# Designing a nanobody against epoxyqueuosine reductase

The target is epoxyqueuosine reductase from Chloroflexota, possibly a single domain of it.

Target sequence: MKRAKRGGYLRNVAVALGNSGEPAAVRVLQGALESDPEPLVRGHSAWALGKLGTAESRRALDSALYKEKDPQVLAEIQSAFKIR

Starting nanobody, numbered sequentially along the chain: QVQLQESGGGLVAAGGSLRLSCAASGNTFRLIAMGWYRQAPGKERELVASISGSGITIYADSVKGRFTISRDNAKNTVYLAMASLKPEDTAVYYCAAIDLDGDAYSVREEAAYNYWGQGTQVTVSS

Every structure and outcome here comes from computation, with no affinities measured.

## CDR2 and CDR3 against the target's helices

Is predicted binding better after the nanobody mutation Ser54→Arg? No, it's far worse. This CDR2 serine sits against the target's Arg59 and hydrogen-bonds to its Asp62, and with arginine the binder has no reliable placement. The long, positive side chain probably lacks room, and Arg59 may repel it.

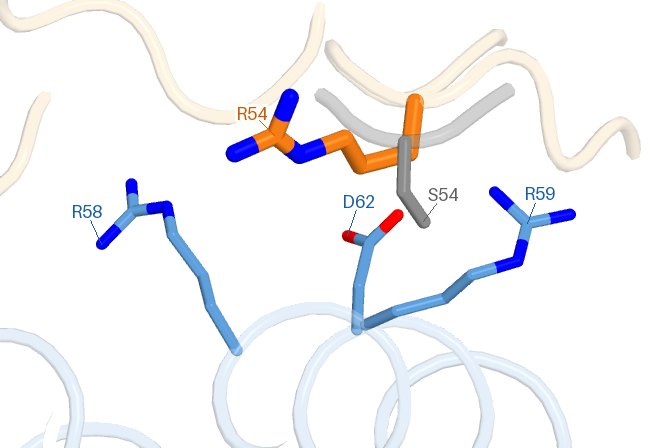
Ser54→Arg near the target's Arg58, Arg59 and Asp62, with the old side chain gray, the new one orange and target residues blue. The close-ups each come from a single predicted structure, whose polar contacts are dashed; the description keeps to bonds found in a majority of the models.

Does Leu100→Val make the binder stick better in the model? Yes, it improves binding. Like leucine, valine rests against the target's Phe81 and Lys82, and it adds a backbone hydrogen bond to Gln78. The shorter side chain may let CDR3 settle closer to that helix. This design becomes the running best.

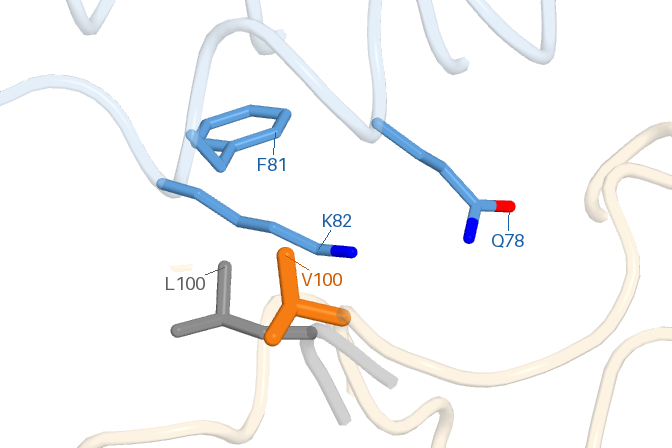
Leu100→Val beside the target's Gln78, Phe81 and Lys82.

Is computed binding lower or higher after Ser54→Leu with Ala104→Pro? Much lower. Ser54 lies against the target's Arg59 and Asp62, and Ala104 in CDR3 against its Leu74 and Ala75, but the mutant's position is uncertain. Either mutation could be responsible, though leucine, like arginine, puts considerable bulk at position 54.

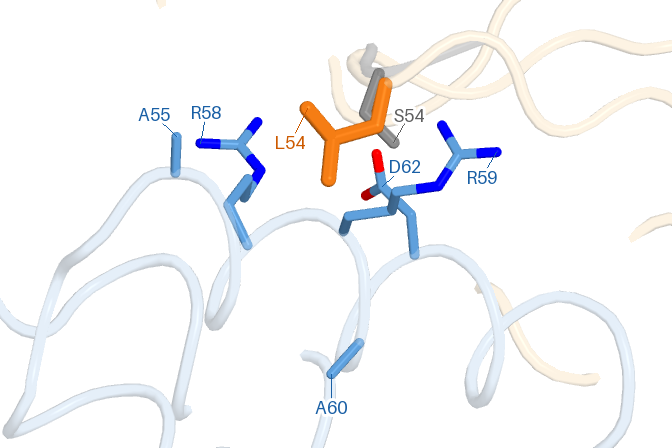
Ser54→Leu overlaid on the earlier pose, near the target's Arg58, Arg59 and Asp62.

## Around the target's Leu65 and Tyr66

Is predicted binding better after Ile32→Thr and Ser106→Met? No, it's much worse. Ile32 in CDR1 nestles against the target's Leu65, Gln78 and Phe81, while Ser106 in CDR3 only grazes its Glu68 and Leu74. The mutant has no dependable binding mode. Polar threonine may suit that largely greasy patch poorly, but methionine could also contribute.

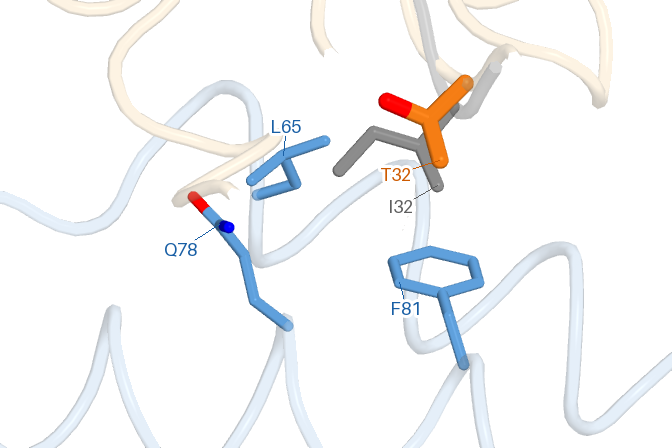
Ile32→Thr overlaid on the earlier pose, with the target's Leu65, Gln78 and Phe81.

Do Ser50→Ala and Gly53→Ser help the modelled binder stick? No, they make binding far worse, and no clear arrangement emerges. Both are in CDR2, where Ser50 touches and hydrogen-bonds to the target's Tyr66, and Gly53 brushes its Asp62. Alanine cannot make that side-chain bond, though this design alone cannot separate the two mutations.

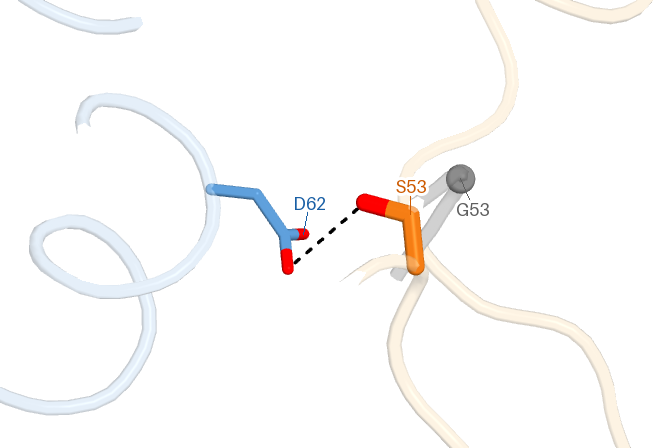
Gly53→Ser next to the target's Asp62.

Is expected binding lower or higher after Gly53→Ala with Ser106→Asn? Far lower. Ala53 still only skims the target's Asp62, while Asn106 now presses against its Leu74. Elsewhere, the binder's Ile32 loses the target's Gln78 and Phe81, and Val100 also loses Phe81. The new contact may come at the price of shifting the binder off that aromatic ring.

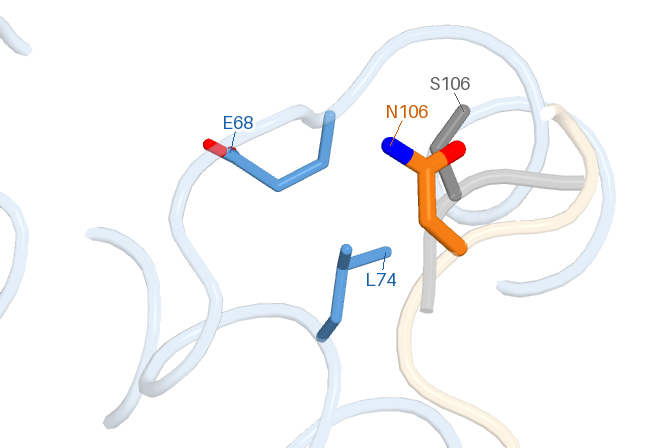
Ser106→Asn near the target's Glu68 and Leu74.

Is predicted binding better after Arg30→Lys and Val107→Asn? No, it's far worse, with no trustworthy placement. Arg30 in CDR1 has no lasting contact with the target, whereas Val107 in CDR3 lies against the target's Leu65 and Tyr66. Putting a polar amide on that hydrophobic surface is the likelier cause, although it is not tested alone.

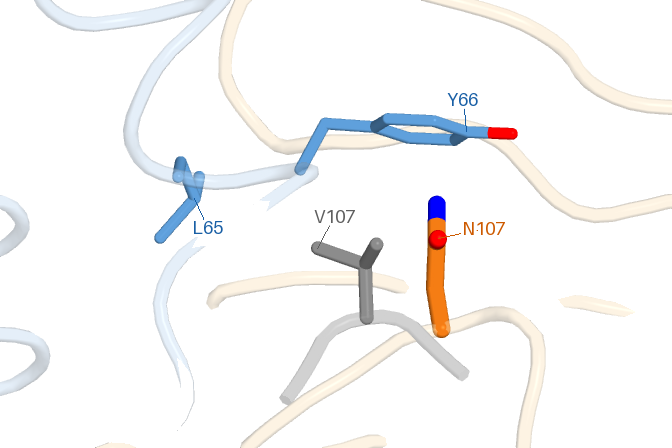
Val107→Asn beside the target's Leu65 and Tyr66.

## CDR1 and CDR2 at the target's Asp62 and Tyr66

Do Ser52→Gly and Ile56→Ser make the binder stick better in the model? Yes, they improve binding. Position 52 gives up its side-chain contacts with the target's Asp62 and Tyr66 but keeps its backbone hydrogen bond to Tyr66. Ser56 touches both residues, as isoleucine did, and adds hydrogen bonds to Asp62 and the backbone of the target's Ser63.

The rest of the loop responds too: the backbones of Gly53 and Gly55 now bond to Asp62, while Ser54 loses its side-chain bond. Together, the smaller residues seem to let CDR2 wrap around the carboxylate, a good acceptor for backbone NH groups. Both mutations join the running best.

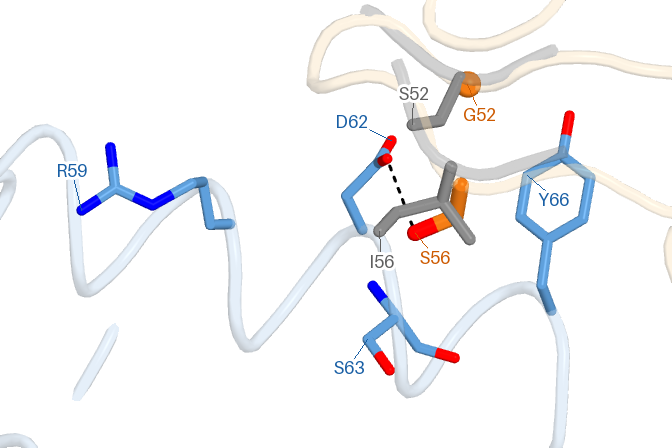
Ile56→Ser and Ser52→Gly with the target's Arg59, Asp62, Ser63 and Tyr66.

Is computed binding lower or higher after Ser50→Ala alone? Much lower, and the binder's position becomes uncertain. The mutation removes only a hydroxyl, the group that hydrogen-bonds to the target's Tyr66. That bond therefore looks important, and its loss could also explain the earlier result with Gly53→Ser.

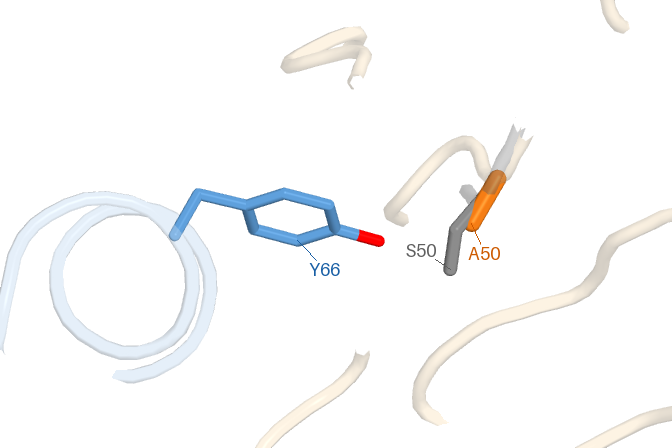
Ser50→Ala next to the target's Tyr66.

Is predicted binding better after Ala33→Phe? No, it's far worse. The methyl group of this CDR1 alanine touches the target's Tyr66, and with phenylalanine no convincing complex forms. Aromatic rings can stack well, but the tyrosine is already surrounded by binder residues, probably leaving no space for another ring.

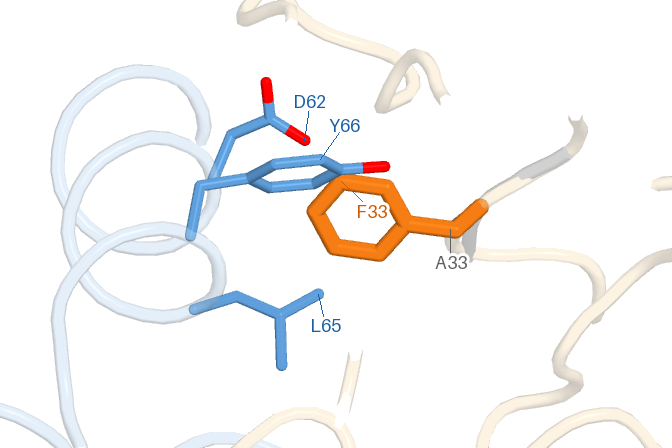
Ala33→Phe overlaid on the earlier pose, near the target's Asp62, Leu65 and Tyr66.

Do Ala33→Val and Gly52→Arg help the modelled binder stick? No, they make binding much worse, leaving no reliable placement. Both positions meet the target's Tyr66, Ala33 through its side chain and Gly52 through a backbone hydrogen bond. Each mutation adds bulk there, so either could crowd the ring.

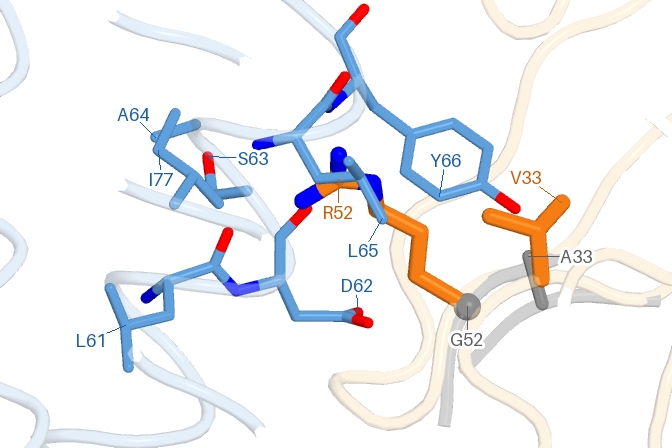
Gly52→Arg and Ala33→Val overlaid on the earlier pose, near the target's Asp62, Leu65 and Tyr66.

Is expected binding lower or higher after Gly53→Ser alone? Neither; it's essentially the same. Serine keeps glycine's backbone hydrogen bond to the target's Asp62 and adds no new contact. A small side chain appears tolerable here, but the running best keeps its glycine.

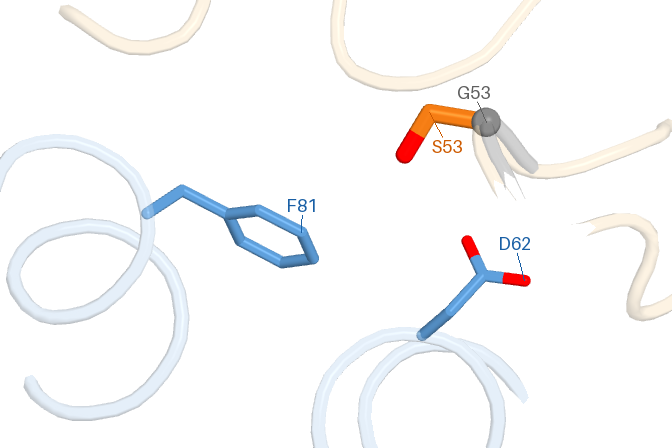
Gly53→Ser with the target's Asp62 and Phe81.

## CDR3 along the target's Leu74, and CDR1

Is predicted binding better after Ser106→Asp? No, it's worse. Aspartate leans on the target's Leu74, which serine only brushed. The binder's Tyr105 reaches the target's Gln78, and Arg108 bonds to the backbone of its Glu68. However, Ala104 loses the target's Leu74 and Ala75, and Ala33 loses Tyr66. As with asparagine, a larger residue at 106 seems to displace useful contacts.

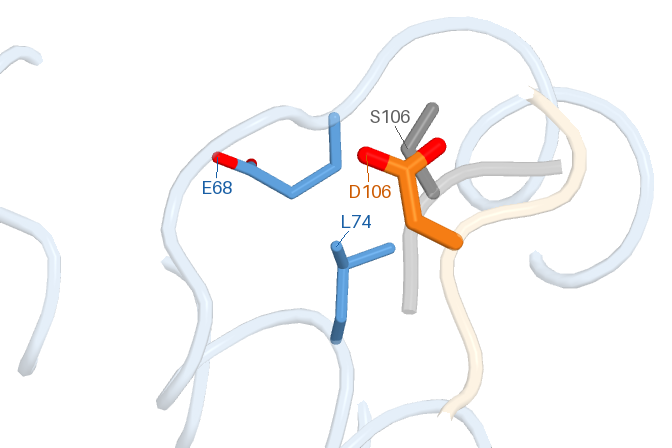
Ser106→Asp near the target's Glu68 and Leu74.

Do Ala33→Gly and Ala104→Pro make the binder stick better in the model? Yes, they improve binding. Gly33 only skims the target's Tyr66, Pro104 keeps alanine's contacts with its Leu74 and Ala75, and the binder's Val100 loses Phe81. These contacts don't explain the gain. Proline may stiffen CDR3, or glycine may give Tyr66 room.

Both mutations enter the running best. Since proline is accommodated here, leucine at 54 becomes the stronger suspect in their earlier pairing.

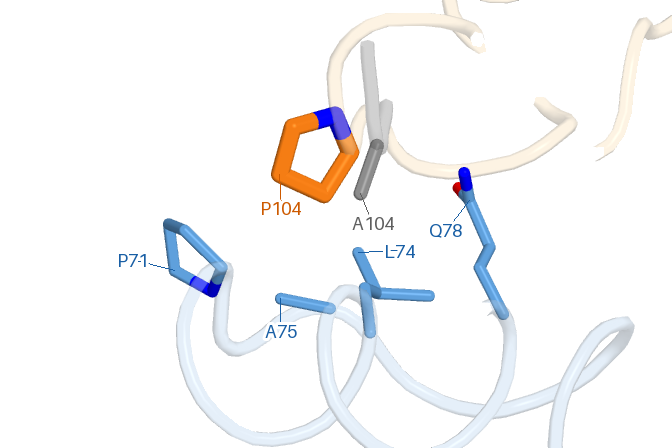
Ala104→Pro beside the target's Pro71, Leu74, Ala75 and Gln78.

## The CDR2 turn and the flanks of CDR3

Is computed binding lower or higher after Gly52→Arg with Ser54→Asn? Far lower, with no clear binding mode. Gly52 bonds through its backbone to the target's Tyr66, and Ser54 does so to Asp62 while touching Arg59. Both replacements are larger, and either might keep the turn from fitting closely against the helix.

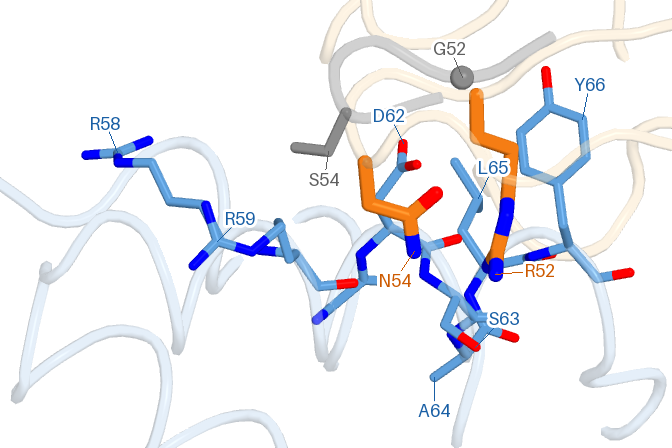
Ser54→Asn and Gly52→Arg overlaid on the earlier pose, near the target's Arg59, Asp62 and Tyr66.

Is predicted binding better after Gly52→Glu and Asp99→Leu? No, it's much worse, and the placement is unreliable. Asp99 in CDR3 makes only glancing contact with the target's Gln78, while Gly52 bonds to its Tyr66. Long side chains of either charge at 52 have now accompanied large losses, which suggests crowding, though each came with another mutation.

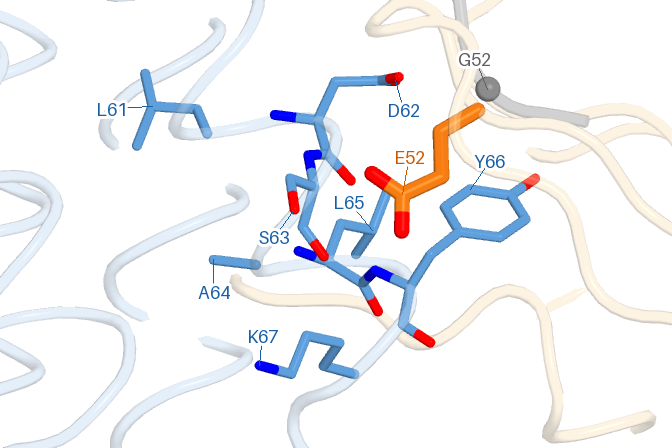
Gly52→Glu overlaid on the earlier pose, near the target's Asp62, Leu65 and Tyr66.

Does Ser106→Asp help the modelled binder stick now that Gly33 and Pro104 are present? No, it makes binding far worse. Aspartate again meets the target's Leu74 and Tyr105 gains its Gln78, while Arg108 bonds to the backbone of its Tyr66. Over in CDR2, Gly55 and Ser56 lose their hydrogen bonds to the target's Asp62. A change at this edge apparently disturbs the seating of the whole binder.

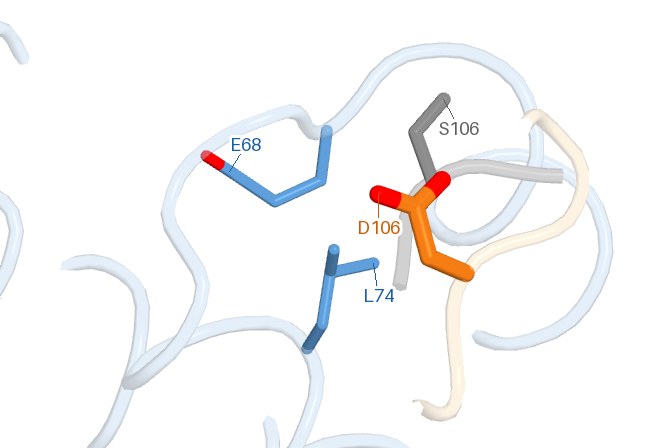
Ser106→Asp beside the target's Glu68 and Leu74.

Is expected binding lower or higher after Ser54→Leu with Ser56→Thr? Much lower, with no dependable placement. Both serines hydrogen-bond to the target's Asp62, Ser54 through its backbone and Ser56 through its hydroxyl as well. Threonine keeps a hydroxyl, so bulk at 54 is the likelier problem, although threonine's extra methyl could interfere too.

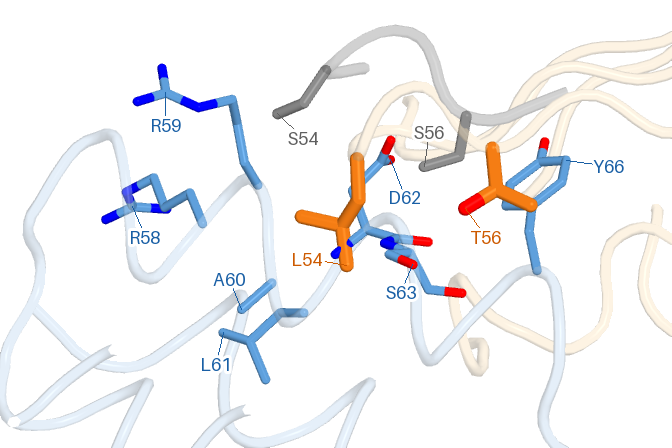
Ser54→Leu and Ser56→Thr overlaid on the earlier pose, near the target's Arg59, Asp62, Ser63 and Tyr66.

## The whole interface

The best design overall carries Ala33→Gly, Ser52→Gly, Ile56→Ser, Leu100→Val and Ala104→Pro. It is predicted to bind far better than the starting nanobody, and its interface is modelled with confidence.

Final sequence: QVQLQESGGGLVAAGGSLRLSCAASGNTFRLIGMGWYRQAPGKERELVASIGGSGSTIYADSVKGRFTISRDNAKNTVYLAMASLKPEDTAVYYCAAIDVDGDPYSVREEAAYNYWGQGTQVTVSS

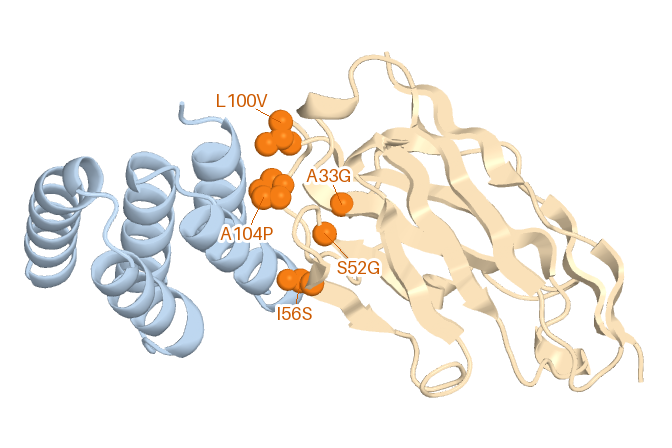
The final complex, with the target pale blue, the binder pale orange and side chains that differ from the start as orange spheres.

## What this target wants

At the target's Asp62 and Tyr66, the predictions favor a compact CDR2 rich in hydrogen bonds. The binder's Ser50 hydroxyl and the backbones of Ile51 and Gly52 bond to Tyr66, with Ile58 resting against it. The backbone from Gly53 to Ser56 holds Asp62, helped by the Ser56 hydroxyl. Gly52 and Ser56 are favored as a pair, and position 53 accepts glycine or serine.

On the target's nonpolar surfaces, the favored design uses modest hydrophobic side chains: Ile32 against Leu65 and Phe81, Val107 against Leu65 and Tyr66, and Pro104 against Leu74 and Ala75, the last introduced together with Gly33. The binder's Val100 is preferred to leucine and, like Gly102, bonds through its backbone to the target's Gln78. Asp101 supplies a salt bridge to the target's Lys82.

The predictions argue against removing the Ser50 hydroxyl or enlarging the binder's positions 33, 54 and 106. Less directly, since those mutations came in pairs, they discourage long side chains at 52 and polar ones at 32 and 107. Overall, they favor small residues that let the loops lie close to the target's helices.